Interviewer: The target is the bacterial ribonuclease P protein component: MLKGVDAGTELPARDRSGLAAASARSVMPSQHPERLGREHRLRSGRDFVLVKQDGRPLRGRHCLMLVAARPGEPTRVGFIASKKGVGGAVERNRRRLREIVRRRWPRVARQGYWFVIVAFRSAIGAPHQELADDIERLLAEAGALAPIGSLGHP

The starting minibinder is: MSKLEKLVKEYKEKHKVDEVESIDLDFSEEEKEMVNFQISAYMNGLDKKSPDFKKLTKLLLEIHDAKDDEKKREKLFKKYEKLLEKIMKKQ

Backbone model:
Amino acid sequence: MLKGVDAGTELPARDRSGLAAASARSVMPSQHPERLGREHRLRSGRDFVLVKQDGRPLRGRHCLMLVAARPGEPTRVGFIASKKGVGGAVERNRRRLREIVRRRWPRVARQGYWFVIVAFRSAIGAPHQELADDIERLLAEAGALAPIGSLGHP
Amino acid sequence: MSKLEKLVKEYKEKHKVDEVESIDLDFSEEEKEMVNFQISAYMNGLDKKSPDFKKLTKLLLEIHDAKDDEKKREKLFKKYEKLLEKIMKKQ
């Protein structure tokens, strides 16, 4: 059972030093860019299973992407790493996936998809560019990635 | 030693399944085993649009949604195990 920490329901001593209450609730880091916030993550095991049930798999060289269309909903993403390799490598692999998607989030957020990215063991040793290209190709195949020209340059 | 654990182990050995990390989402320990199995099957291309695998997924959701109803959970869990046995006999 995960410890559920929901920013909307977690109301410890909020910082109320002259700020509007609703605004103060949502941000603790000073100038952190908002890229993959809570509303952009798959939040429950039920959501994950629904993506598997309703969606389809897209298989890349280094990862599997499960994709379900959710029109009218914000795009959400979950990350799972292969268990091969010990704890540090598994977490690093998951962080690499998250960072690759985070940097492309402006191109992804408009499409209304829920997806789960599962990294294979081969992703652990893959050069960053290979993993990023693989994920980018799968996002495009899913129809979830806006063309580069539409958003300017990364 | 549970029957579910034995079935999953047997399946993984037969198909040389790549393991995934435990999915530590708001599932019970039994549900985690079911989720990990179904992800492993996806990774190995073993559950492609199978009606039986769709039923496994639906049962997992029903078990998860029935959280406080022990009699209902037990009945659904037995259905899950029987369906998994059926799938293993086909493969």

Designer: The structures here are computed rather than measured, so every effect on binding is a prediction too.

Interviewer: In predicted binding, is E21L/D26L an improvement or a regression over the starting design, our reference?

Designer: A large regression. In the reference, binder strand residue E21 forms a salt bridge with target R94, and loop residue D26 hydrogen-bonds to the backbone of target G45. Leucine side chains can do neither, which may explain the loss, but the candidate has no reliable pose to check.

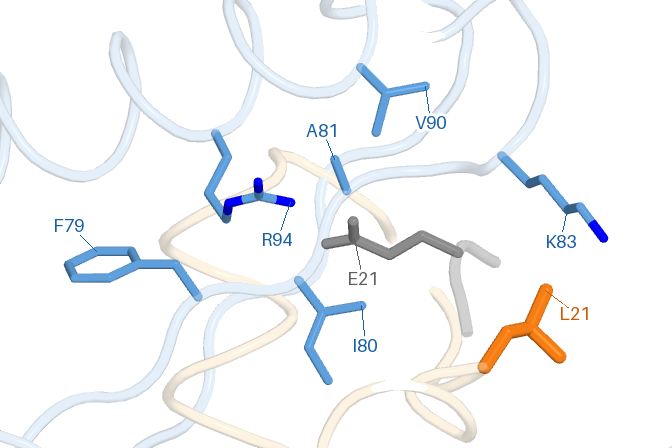
E21L overlaid on the reference pose near target A81, V90 and R94, with the old side chain gray, the new one orange and target residues blue. The close-ups each come from a single predicted structure, whose polar contacts are dashed; a bond that most other predictions lack is treated as absent in the text.

Interviewer: True or false: M43K/D47M is predicted to outperform the reference.

Designer: False, it would badly underperform. Binder M43 rests against target V118 and F120, while binder D47 pairs with target K52. The new placement is uncertain, but putting charge on a hydrophobic patch and removing a salt bridge could both hurt.

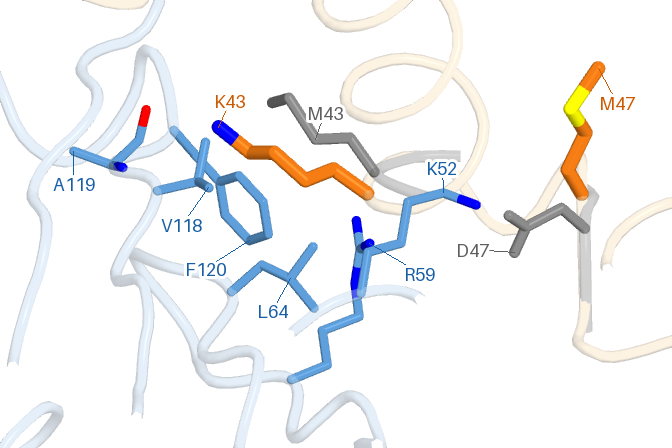
M43K/D47M overlaid on the reference pose near target K52, V118 and F120.

Interviewer: Does predicted binding survive D18E intact?

Designer: Yes, about unchanged. This binder loop residue trades a salt bridge with target R121 for packing against target F120, apparently an even exchange. The reference stays.

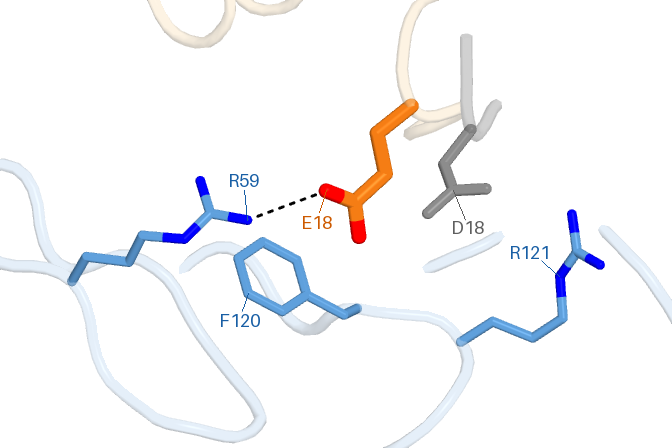
D18E beside target R59, F120 and R121.

Interviewer: Is D47S/L60V an expected improvement or a regression?

Designer: A regression. Serine cannot keep the salt bridge to target K52, and valine shortens a third-helix side chain that touches target V49. Either might matter, and no dependable pose emerges.

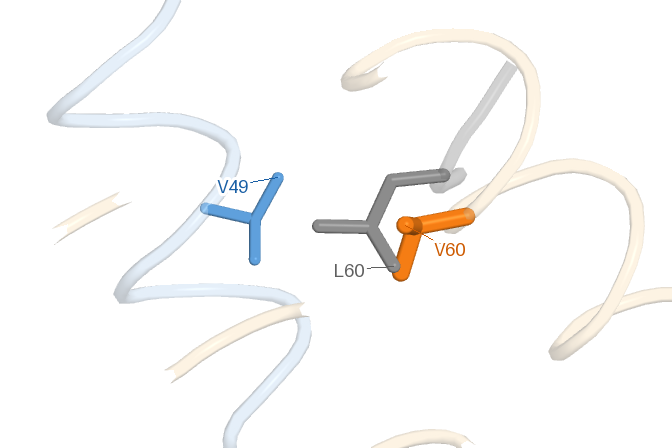
L60V beside target V49.

Interviewer: True or false: E19K/L25I would beat the reference in modelled binding.

Designer: False, it would fall short. Binder E19 pairs backbones with target K83, and binder L25 lies against target G45 and F48. Lysine may be repelled there, or isoleucine's branching may fit poorly, but the candidate cannot be placed with confidence.

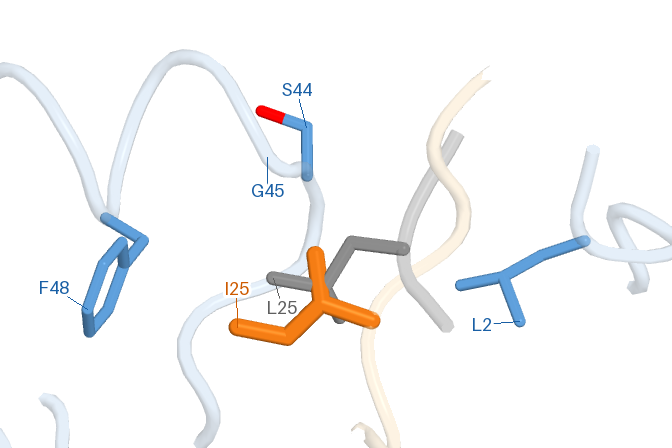
L25I overlaid on the reference pose near target S44, G45 and F48.

Interviewer: Is binding expected to survive D18H/D26T?

Designer: No, it weakens. The binder gives up the aspartates that engage target R121 and the target G45 backbone. Losing those polar links is a plausible cause, though the new geometry is unresolved.

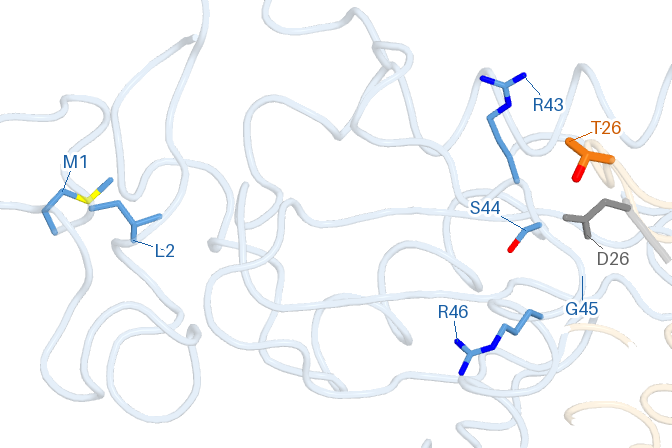
D26T beside target R43, S44 and G45.

Interviewer: Does D65W improve predicted binding or set it back?

Designer: It sets it far back. D65, on the binder's third helix, forms a salt bridge with target R46. There is no trustworthy pose for tryptophan, but this single mutation suggests that the site prefers an acid to a bulky, neutral ring.

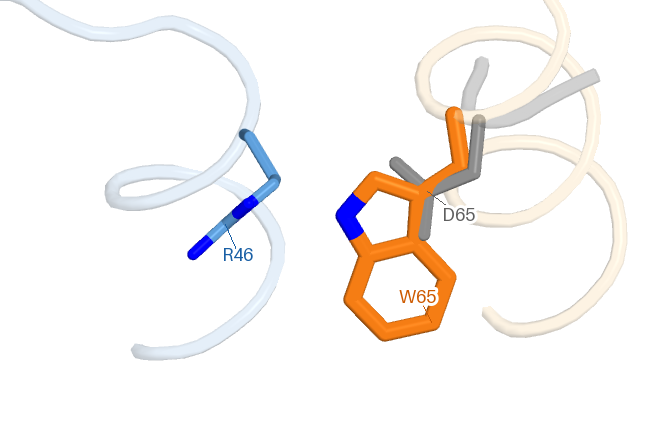
D65W beside target R46.

Interviewer: True or false: Y42Q/T57H is expected to outperform the reference.

Designer: False, the two would roughly tie, so the reference stands. Binder Y42 lies against target K52, P57 and L66, whereas glutamine hydrogen-bonds to that lysine. Meanwhile, T57H gives up its own hydrogen bond to the lysine and packs against it. One bond may compensate for the other.

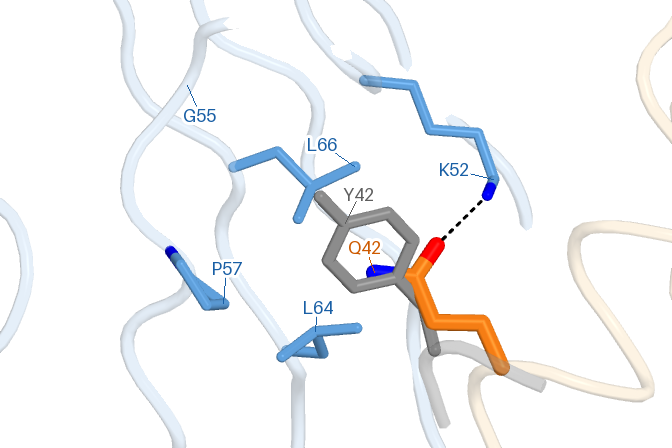
Y42Q among target K52, P57 and L66.

Interviewer: Does modelled binding come through F27Q intact?

Designer: Yes, and it improves greatly, making this the new reference. In the binder's loop, phenylalanine touches target G45 and V49. Glutamine instead hydrogen-bonds to the target G45 backbone, a role binder D26 loses. An amide probably suits the exposed backbone at the start of this target helix. Binder I23 also leaves target I80, gaining a backbone hydrogen bond with target F79 and contact with target R94, so better strand pairing may contribute.

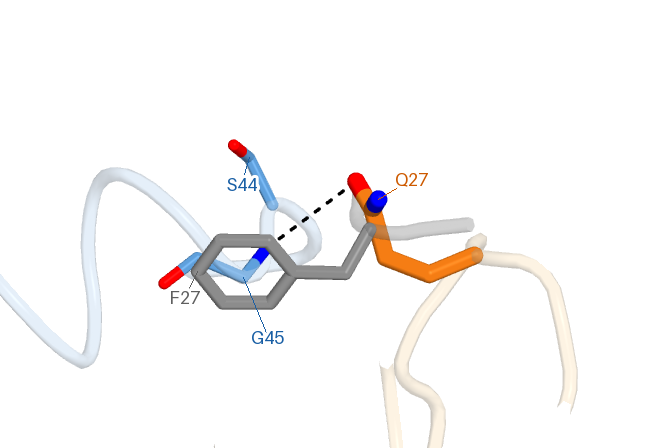
F27Q near target S44 and G45, with the old binder overlaid on the new pose.

Interviewer: Is L61E a predicted improvement or a regression over that reference?

Designer: A regression. Binder L61 covers target V49 and L50 from the third helix. Glutamate touches target R46 and L50 but forms no salt bridge, and binder Q38 loses its hydrogen bond to target K52. The spot seems to prefer a hydrophobic side chain, despite the nearby arginine.

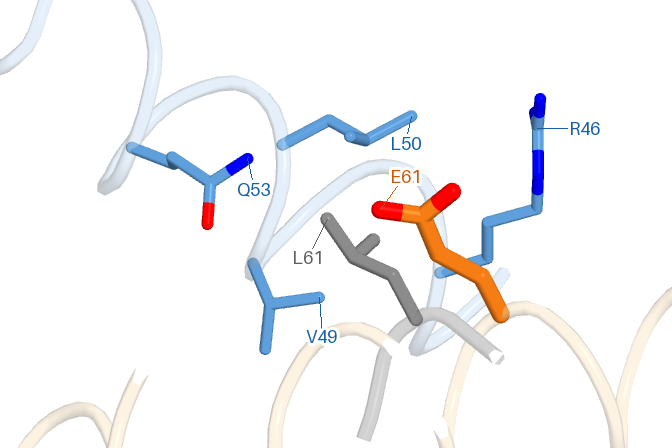
L61E among target R46, V49 and L50.

Interviewer: True or false: Y42L/T57V would surpass the reference in computed binding.

Designer: False, it would do far worse. Binder L42 keeps contact with target K52 and L66 but loses target L64, and binder V57 touches target Q53 instead of hydrogen-bonding to the lysine. Unlike Y42Q/T57H, this pair offers no replacement bond, which may be the difference, though neither mutation appears alone.

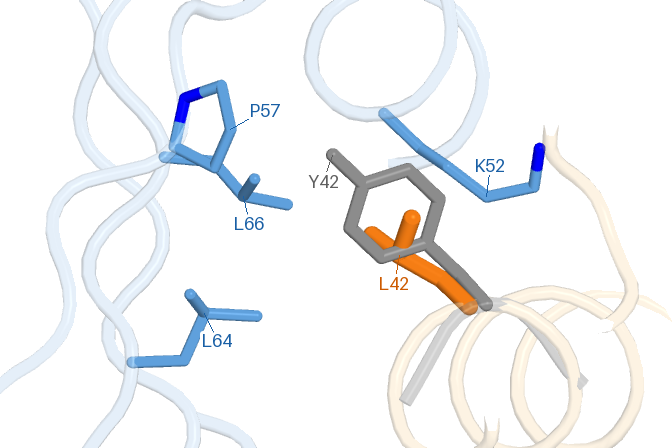
Y42L among target K52, L64 and L66.

Interviewer: Does predicted binding hold up under V20L/I39F?

Designer: Yes, and it improves, so both mutations join the reference. Binder L20 stays on target I80 while losing contact with target A81. On the binder's second helix, F39 keeps isoleucine's contacts with target K52, I80 and V118 and also reaches target F48, L66 and V116. The ring plausibly fills this hydrophobic hollow better, but the credit belongs to the pair.

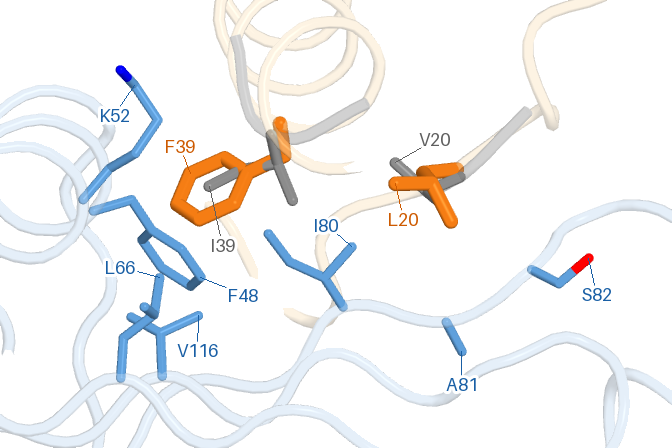
V20L/I39F among target F48, L66, I80 and V116.

Interviewer: In modelled binding, is D26E a gain or a loss?

Designer: Neither; it performs on par and is not kept. Both binder residues pair backbones with target R43. Glutamate adds packing and a salt bridge there, so the contacts alone don't explain the tie.

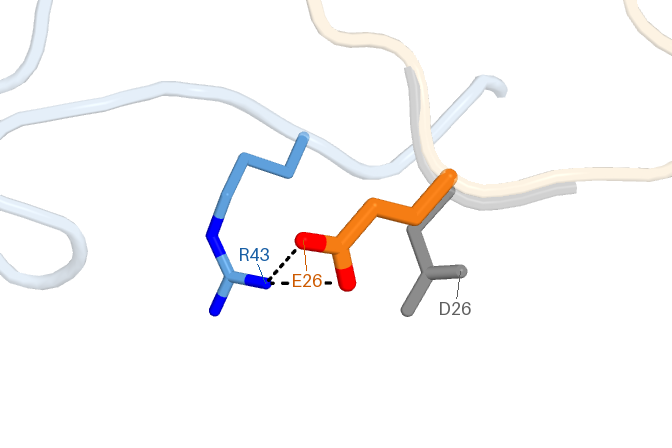
D26E beside target R43.

Interviewer: True or false: H64D is predicted to bind better than the reference.

Designer: False, they would be about level, and histidine stays. Binder H64 touches target G45 and R46, while aspartate forms a salt bridge with that arginine. However, binder L61 comes away from target V49 and L50, perhaps cancelling the benefit.

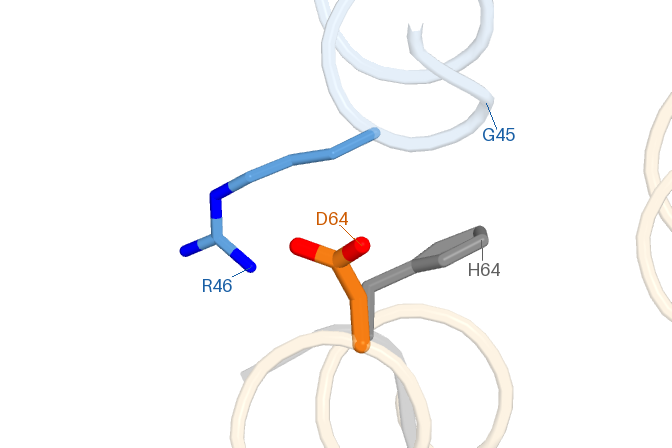
H64D beside target G45 and R46.

Interviewer: Does computed binding survive L20A/D26L intact?

Designer: No, it weakens sharply. Binder L26 preserves the backbone bond to target R43, but binder A20 only grazes target I80, where leucine packs. Binder F39 and M43 also lose some hydrophobic contacts. That suggests a loosened interface core, although D26L may share the blame.

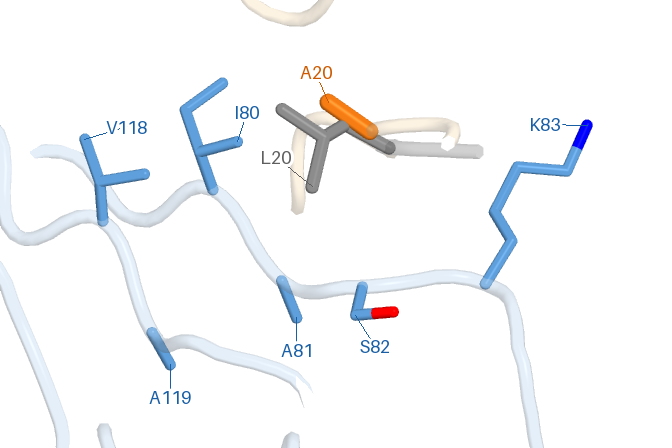
L20A near target I80, A81 and V118.

Interviewer: Is D18E/S22V an expected improvement or a regression?

Designer: An improvement, and both mutations are kept. Binder S22 hardly reaches the target, whereas valine, well suited to a strand, settles against target F48 and I80. Binder E18 replaces the salt bridge to target R121 with hydrogen bonds to that residue's backbone and to target S82. Binder E33 also gains a salt bridge with target K83. The tie for D18E alone points toward valine, but it comes from an earlier reference, so the two may cooperate.

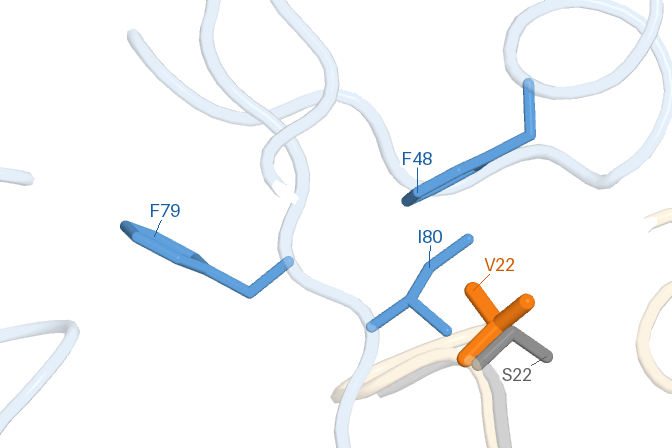
S22V beside target F48, F79 and I80.

Interviewer: Which design is best overall?

Designer: The one carrying D18E/V20L/S22V/F27Q/I39F, which has a confidently modelled interface and is predicted to bind far better than the start: MSKLEKLVKEYKEKHKVEELEVIDLDQSEEEKEMVNFQFSAYMNGLDKKSPDFKKLTKLLLEIHDAKDDEKKREKLFKKYEKLLEKIMKKQ

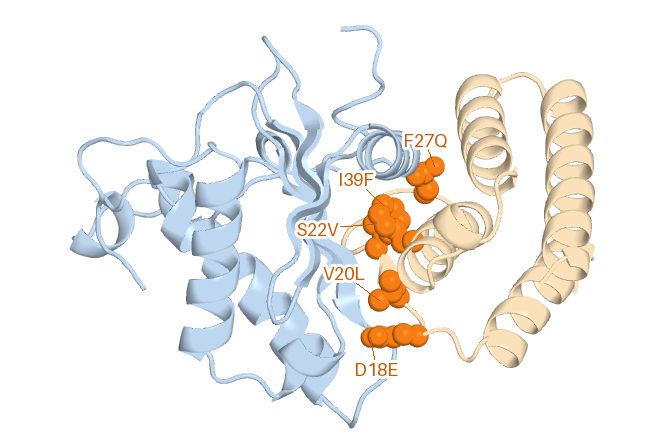
The final complex, with the target pale blue, the binder pale orange and the mutated side chains as orange spheres.

Interviewer: What does this target want from a binder?

Designer: The predictions favor a binder strand whose backbone pairs with target F79, A81 and K83, beside a well-filled hydrophobic core. Binder L20, V22 and aromatic F39 together cover target F48 and I80, binder M43 covers target V118 and F120, and binder L61 covers target V49 and L50.

Around that core, they favor specific polar partners: glutamine at binder position 27 for the target G45 backbone, an acid at 65 for target R46, and a hydrogen-bonding side chain at 57, or perhaps 42, for target K52.

They disfavor glutamate at binder position 61 and tryptophan at 65. Paired mutations also caution against shrinking 20, charging 43, or stripping the acids from 21 and 47. Extra salt bridges at 26 and 64 bring no predicted gain, so matching this target's positive charge does not appear to be enough by itself.